Antibody recognition of the RusA endonuclease from Pseudomonas

A binder at this site must cover nonpolar side chains on a helix, accommodate the polar ones beside them, and meet loops rich in proline and glycine, where hydrogen bonding falls largely to the backbone. The target is the crossover junction endodeoxyribonuclease RusA from Pseudomonas sp. RIT 411, and the binder is an antibody Fv. All structures and binding effects here are computed, not measured.

Target sequence: MTEILLPWPPSNNTYYRRVGAKTLISEKGRQYTRVVTQLCVVAKLARRDGRLQVVITACPPDRRQRDLDNMLKGLLDALTHGGAWIDDSQIDDLRIVRGPVTAGGTVSIQIEEISA

Starting Fv: VH: EVQLQESGPGLVKPSQSLSLTCTVTGYSITSDYSWNWLRQLPGNKLEWMGYINYDGDIYYNPSLKRRISITRDTSKNQFFLQLNSVTTEDTATYYCARMGELPFQFFDYWGQGTSVTVSS VL: DIQMTQTTSSLSASLGDRVTISCRASQDIKIRLNWYQQKPDGTVKLLIYYAVVLESGVPSRFSGSGSGTDYSLTISNLDQDDIATYFCQQVYSRTLTFGGGTKLEIK

The predicted pose of the binder on its target:
């Protein structure tokens, strides 16, 4: 089992921006992706090619209402770019749970290969 | 290019008030970021003093909260520090700097600093 | 308040060396740590945020590490331009605090 601690991601509305007919990663989205990539390198994540179980524990920065799924696309895209896996299609079991309020906000990612 | 510049008197007498101005160019202080005052005391001691946020919200270091006031003039794109009842212990180099909101909290632009001496 | 401690106040090294500057927090700050460089003329520049992430334009010979309460800044291939005082700073608490600084000198 591999665990990595990440900063609270930008919302999907902030992570992406629309330019004409295209949806692109915003500057804040690119900055977050760079942070995640460097954290994955420091954690020495080995890119896995098997089937994965991924548990995301989202510890928000305050008690404001937040939908858990509003962060997932940007978070998973950043993790894929950072080398946590080859492709997020490898994830057969994805769980996101709300954790306790934590100053500054944190996201814990637990990655485990699915064994027979 | 974002630039911050401190200005104000370099000498203040004990028991008086210290007043400084930070002039910001290249970015509107009402658009984003918190706009902060810091000081460096003798012995390299950096102390964060407080901020005024882009939306006008204010927060002070508890150690200074009874003596400090941070205000702004959005038409001039300036924000201000007032420190009341100064003593020689308030002799320092004063900086203004901006900090991003979550998740990017760091001081990315600083002023050059201005020296203030408190003495008779 | 969260105390930030840099036990080494001054460090002397040769050009080309690798040096490591330590910073300890009085509690777990969850990688909410920044490193700043203050040049002798007083100018301050962000080097690293989130303990390990290089700011844009910072040479890759700077690196950060650590977690929990213990953090480090490493400068590889020391250059004359690296003569400065280095400060760690936590952003976990709303009351921001800095380490006491580590002055780097070339012998």
């Amino acid at each position: 089992m591999t665990e990595i601690l990440l900063p609270w991601p930008p919302s999907n509305n902030t992570y992406y921006r629309r330019v004409g007919a295209k949806t692109l990663i915003s500057e804040k989205g690119r900055q977050y992706t760079r942070v995640v990539t460097q954290l994955c390198v420091v954690a020495k994540l080995a890119r896995r090619d098997g089937r994965l179980q991924v548990v995301i524990t989202a510890c928000p920065p305050d008690r404001r209402q937040r939908d858990l799924d509003n962060m997932l696309k940007g978070l998973l895209d950043a993790l894929t770019h950072g080398g946590a896996w080859i492709d997020d299609s490898q994830i057969d079991d994805l769980r996101i749970v709300r954790g306790p309020v934590t100053a500054g906000g944190t996201v814990s990612i637990q990655i485990e290969e699915i064994s027979a | 290019e974002v630039q911050l510049q401190e200005s104000g008197p370099g000498l203040v007498k004990p028991s008086q008030s210290l007043s400084l101005t930070c002039t910001v160019t290249g970015y509107s202080i009402t658009s984003d970021y918190s706009w902060n005052w810091l000081r460096q005391l003798p012995g390299n001691k950096l102390e964060w003093m407080g901020y005024i946020n882009y939306d006008g919200d204010i927060y002070y270091n508890p150690s200074l909260k009874r003596r400090i006031s941070i205000t702004r003039d959005t038409s001039k794109n300036q924000f201000f520090l007032q420190l009341n009842s100064v003593t020689t212990e308030d002799t320092a180099t004063y900086y203004c700097a901006r900090m991003g909101e979550l998740p990017f909290q760091f001081f990315d632009y600083w002023g050059q600093g201005t020296s203030v001496t408190v003495s008779s | 308040d969260i105390q930030m401690t840099q036990t080494t106040s001054s460090l002397s090294a040769s050009l080309g060396d690798r040096v490591t500057i330590s910073c300890r927090a009085s509690q777990d700050i969850k990688i909410r740590l920044n490193w700043y460089q203050q040049k002798p003329d007083g100018t301050v520049k962000l080097l690293i945020y989130y303990a390990v992430v290089l700011e844009s334009g910072v040479p890759s010979r700077f690196s950060g590490s650590g977690s929990g309460t213990d953090y480090s800044l490493t400068i590889s291939n020391l250059d004359q331009d690296d003569i400065a005082t280095y400060f760690c700073q936590q952003v976990y608490s709303r009351t921001l605090t800095f380490g006491g600084g580590t002055k780097l000198e070339i012998k």

Numbering runs sequentially along each chain. Antibody residues are labelled heavy or light, and all others belong to the target. Each variant is built on, and compared with, the best design so far, called the baseline.

1. Heavy Phe106→Glu is predicted to boost binding. In CDR-H3, the phenyl ring only grazes Gln31, whereas the carboxylate hydrogen-bonds to it, probably a better match for an amide. Heavy Glu101 gains a salt bridge to Lys28, and heavy Phe104 trades Lys28 and Tyr32 for Pro7. The edit enters the baseline.

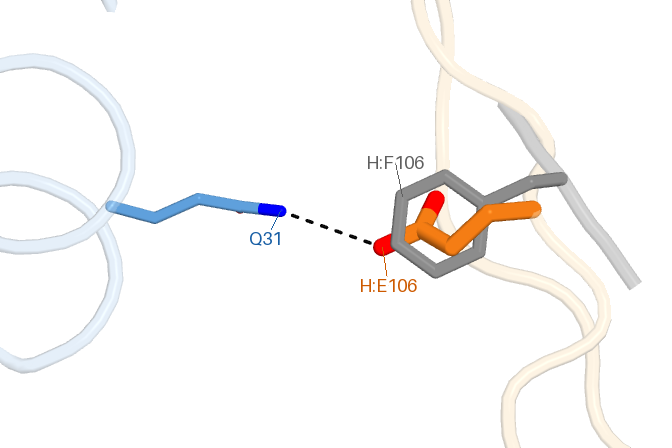
Heavy Phe106→Glu beside Gln31, with the old side chain gray, the new one orange and the target blue. Dashes in these pictures mark polar contacts in a single prediction; some don't hold up in repeat predictions, and the text doesn't count them.

2. Heavy Phe104→Tyr + light Arg32→Gln + light Tyr50→Glu comes out behind in the prediction. Heavy Tyr104 keeps its predecessor's contacts. In CDR-L1, light Gln32 still bonds to the Ala103 backbone but loses Gly104 and Gly105, while in CDR-L2, light Glu50 exchanges Leu39 for Val35. Shorter reach or a charge against nonpolar surface could be responsible. The baseline stands.

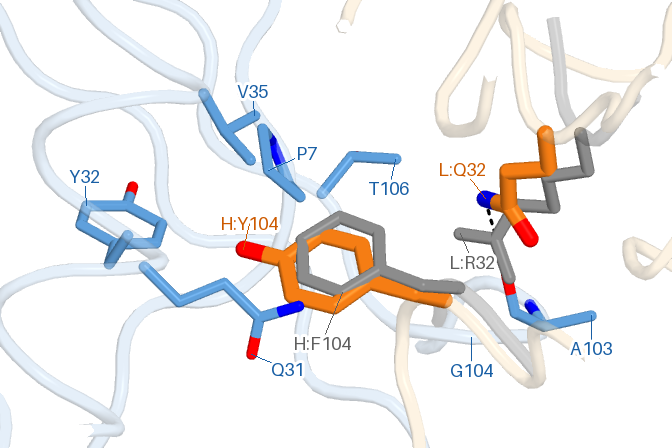
Heavy Phe104→Tyr and light Arg32→Gln, with Pro7, Gln31, Val35, Ala103 and Gly104.

3. With light Ile31→Leu + light Val53→Thr, the modelled interaction gets stronger. Light Leu31 brushes Leu5 and Leu39, where isoleucine had no steady partner, and light Thr53 preserves the contact with Val35. Light Tyr49 gains Gln31 and light Tyr50 gains Val35, although light Leu54 loses its backbone bond to Gln38. The light chain may simply sit better, and both edits are kept.

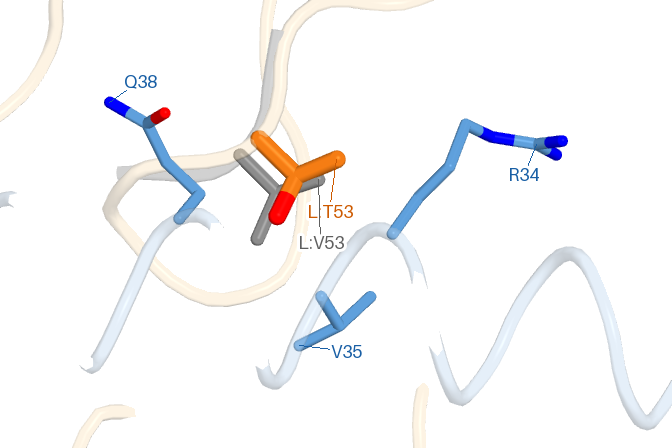
Light Val53→Thr beside Arg34, Val35 and Gln38.

4. Heavy Asp32→Glu + heavy Leu102→Pro + light Lys30→Leu leaves predicted binding essentially unchanged. Either acid at heavy 32, in CDR-H1, forms the salt bridge with Lys28. Heavy Pro102 gives up a marginal touch on Gly104, and light Leu30 holds Leu5 but releases Thr102. The lost contacts appear to matter little, and the baseline is retained.

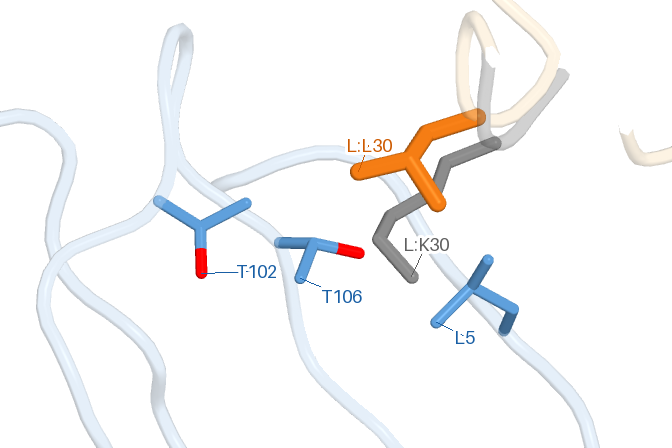
Light Lys30→Leu with Leu5, Thr102 and Thr106.

5. Heavy Pro103→Arg + light Tyr92→Ile scores level with the baseline. Where proline rests on Pro7, arginine lies against Trp8 and Pro10 and donates hydrogen bonds to the backbone of Trp8 and Pro9. In CDR-L3, light Ile92 keeps only a faint hold on Ala103. Gain and loss may cancel, and neither edit is adopted here.

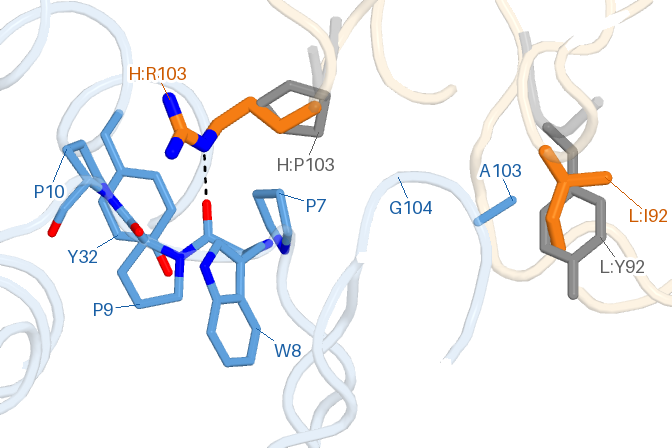
Heavy Pro103→Arg and light Tyr92→Ile, with the Pro7 to Pro10 loop and Ala103.

6. Heavy Phe104→Ala + light Tyr50→Arg + light Tyr92→Arg is predicted to bind far worse. The rings at heavy 104 and light 50 had both covered Pro7 and Val35, and light Tyr92 had covered Ala103. Without them, the antibody cannot be placed reliably. Lost nonpolar packing is a plausible cause, though no single edit can be blamed. The variant is dropped.

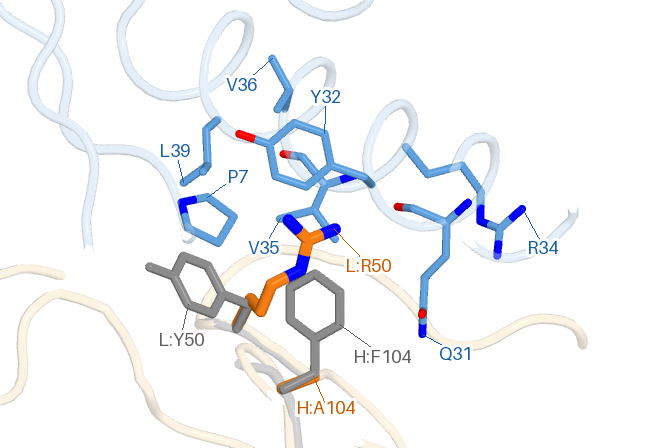
Light Tyr50→Arg and heavy Phe104→Ala, laid onto the baseline pose near Pro7, Gln31, Val35 and Leu39.

7. Light Tyr50→Pro is predicted to diminish binding sharply. Tyrosine spans Pro7, Val35 and Leu39, whereas the proline variant has no trustworthy modelled arrangement. Proline is probably too compact to cover this patch and may also distort CDR-L2. The tyrosine stays.

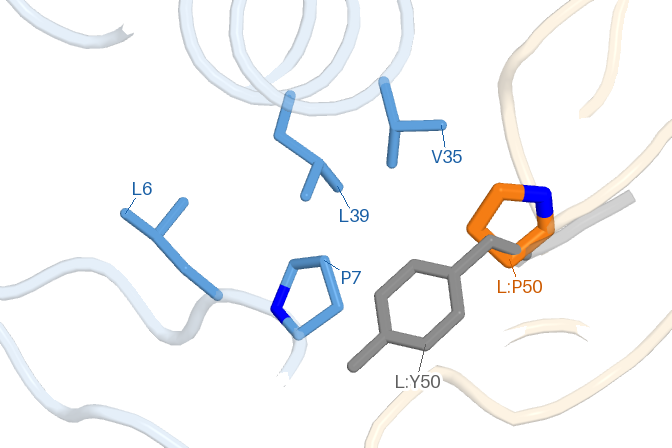
Light Tyr50→Pro, laid onto the baseline pose beside Pro7, Val35 and Leu39.

8. Heavy Asp32→Glu + light Arg32→Lys makes no appreciable difference to the prediction. The salt bridge to Lys28 persists. Light Lys32 lies against Gly104 as arginine does, but bonds to the backbone of Gly104 and Gly105 instead of Ala103. Either long cation seems able to serve this loop's carbonyls, and the baseline is unchanged.

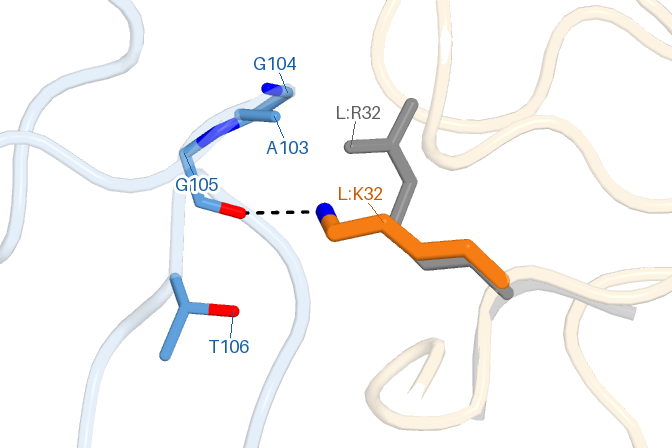
Light Arg32→Lys at the loop from Ala103 to Thr106.

9. Light Lys30→Arg + light Tyr49→Asn scores below the baseline. Light Arg30 leaves Leu5 and only skims Thr102 and Thr106. At framework position light 49, the small asparagine scarcely reaches Gln31 and Val35, which the ring had covered. Thinner packing at either position may explain the decline, and both edits are discarded.

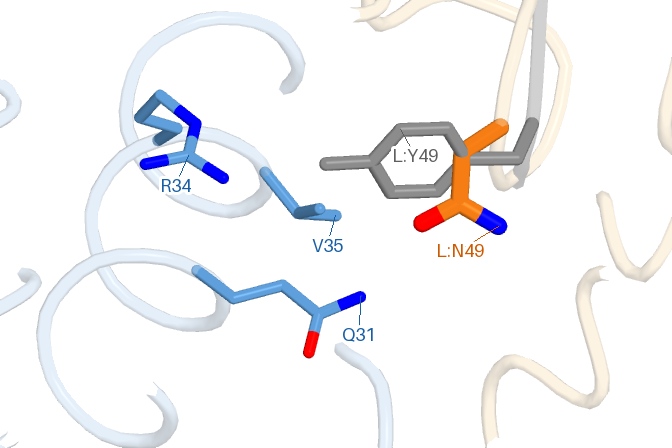
Light Tyr49→Asn facing Gln31, Arg34 and Val35.

10. Heavy Pro103→Arg + light Lys30→Leu + light Arg32→Lys is predicted to bind better. Heavy Arg103 again bonds to the backbone of Trp8 and Pro9, light Leu30 rests on Leu5, and light Lys32 bonds to Gly104 and Gly105. Heavy Glu101 loses its salt bridge to Lys28. Each edit has already appeared in a neutral variant, so the benefit may depend on the combination. All three are carried forward.

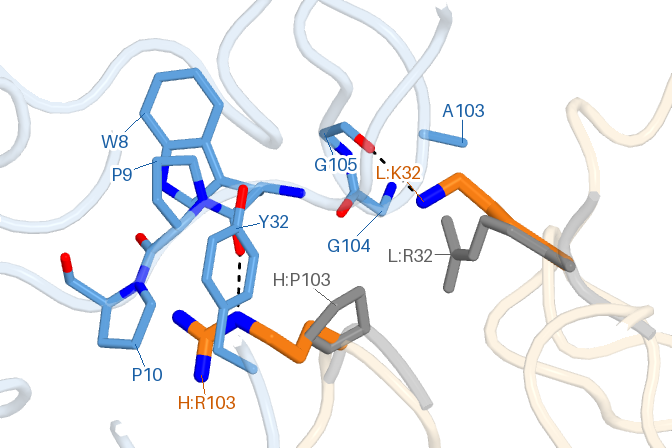
Heavy Pro103→Arg and light Arg32→Lys, with Trp8, Pro9, Pro10, Gly104 and Gly105.

11. Heavy Glu106→Lys falls far behind in the prediction. The hydrogen bond to Gln31 dwindles to a glancing touch, and light-chain contacts with Leu5, Gln31 and Ala103 disappear. Lysine cannot accept a hydrogen bond as glutamate does, and its charge may be unwelcome near Lys28. Glutamate remains.

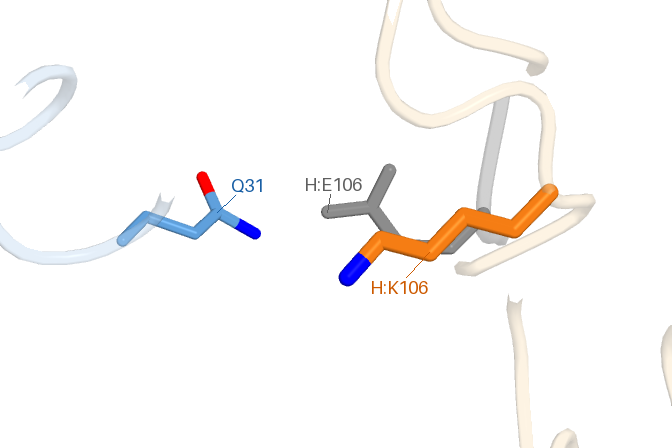
Heavy Glu106→Lys beside Gln31.

12. Heavy Phe107→Met + light Tyr92→Ile comes out ahead in the prediction. Neither side chain at heavy 107 steadily meets the target, and light Ile92 sits on Ala103 as tyrosine did. Heavy Arg103 gains contact with Tyr32, hinting at an adjustment of CDR-H3, but the contacts do not clearly explain the gain. Both edits join the baseline.

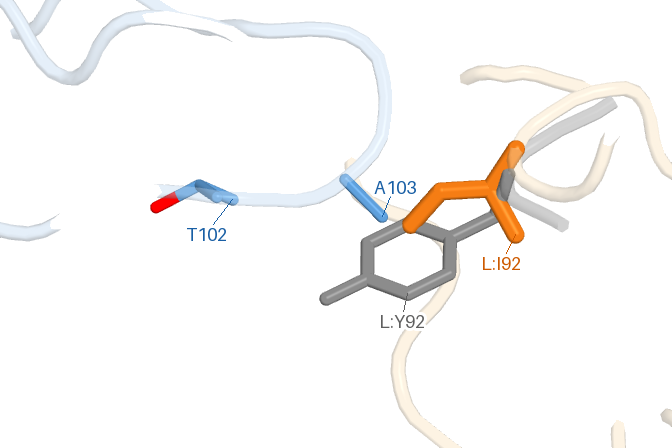
Light Tyr92→Ile beside Thr102 and Ala103.

13. Light Val52→Glu greatly weakens the modelled interaction. Valine nestles against Gln38, Leu39 and Val42 on the helix, and with glutamate the prediction settles on no dependable complex. A carboxylate would probably shed water here without finding a compensating charge. Valine is retained.

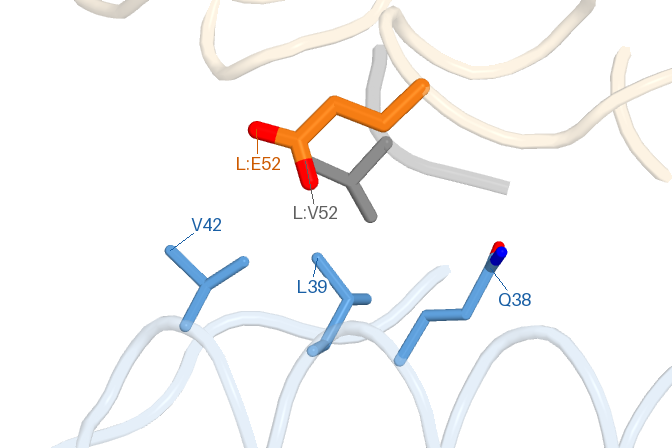
Light Val52→Glu against Gln38, Leu39 and Val42.

14. Light Leu30→Asn + light Tyr49→Trp + light Ile92→Leu scores far below the baseline. Light Trp49 and light Leu92 keep their predecessors' partners, but light Asn30 only brushes Leu5 and Thr106. Light Leu31 also leaves Leu5, and light Thr53 leaves Val35. Uncovering Leu5 may be costly, or the larger indole may displace its neighbors. None of the edits is kept.

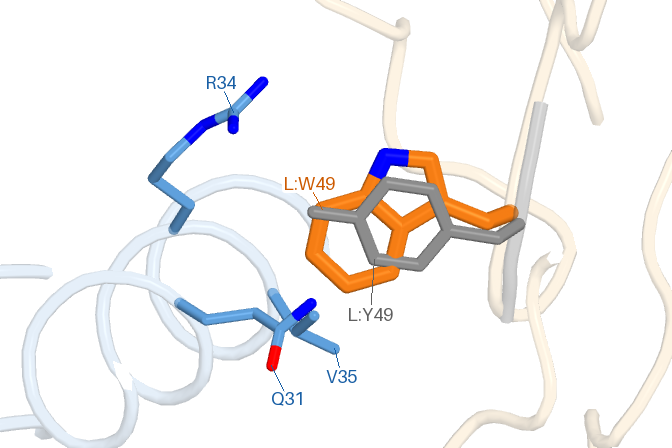
Light Tyr49→Trp with Gln31, Arg34 and Val35.

15. Heavy Glu101→Asp + light Leu31→Gly is predicted to bind much worse. Heavy Glu101 had only skirted Lys28 and Gln31, while light Leu31 had rested on Leu5. The variant's placement is too uncertain to assign contacts. Glycine removes a nonpolar side chain and may loosen CDR-L1, but the shorter acid could also contribute. The baseline holds.

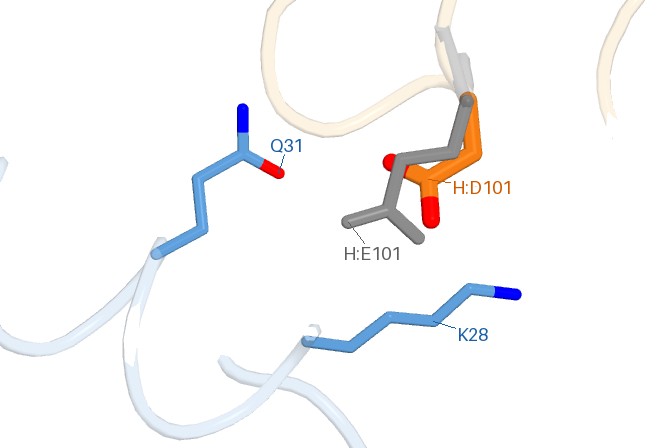
Heavy Glu101→Asp, laid onto the baseline pose near Lys28 and Gln31.

16. Light Leu30→Gln + light Tyr50→Glu is predicted to diminish binding severely. Polar groups replace the side chains covering Leu5 and the patch of Pro7, Val35 and Leu39, and no convincing binding mode emerges. A mismatch in polarity is the likely reason, and the variant is set aside.

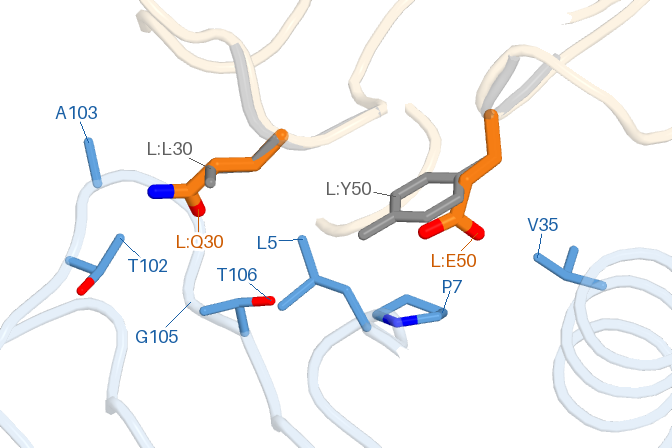
Light Tyr50→Glu and light Leu30→Gln, laid onto the baseline pose near Leu5, Pro7 and Val35.

The best design is variant 12, which includes the edits of variants 1, 3 and 10. It is predicted to bind far better than the starting Fv, with a confidently modelled interface.

Final Fv: VH: EVQLQESGPGLVKPSQSLSLTCTVTGYSITSDYSWNWLRQLPGNKLEWMGYINYDGDIYYNPSLKRRISITRDTSKNQFFLQLNSVTTEDTATYYCARMGELRFQEMDYWGQGTSVTVSS VL: DIQMTQTTSSLSASLGDRVTISCRASQDILLKLNWYQQKPDGTVKLLIYYAVTLESGVPSRFSGSGSGTDYSLTISNLDQDDIATYFCQQVISRTLTFGGGTKLEIK

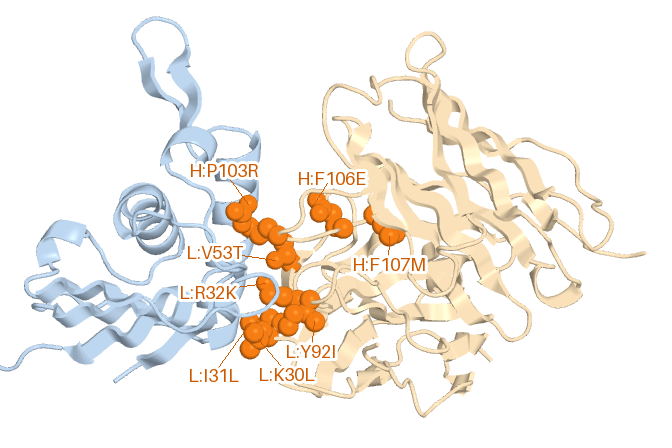
The final complex, with the target pale blue, the binder pale orange and side chains that differ from the start as orange spheres.

The predictions favor nonpolar cover over Pro7, Val35, Leu39 and Val42, supplied by light Tyr50 and light Val52, with rings at heavy 104 and light 49 alongside. They also favor leucines at light 30 and 31 against Leu5, though that evidence comes from combined edits.

Around this core, the preferred polar partners are glutamate at heavy 106 for Gln31, either acid at heavy 32 for Lys28, and long cations at heavy 103 and light 32 for the backbone of Trp8, Pro9, Gly104 and Gly105. The clearest things to avoid are proline at light 50, an acid at light 52 and lysine at heavy 106. Every variant with a charge at light 50 also fares worse in the prediction.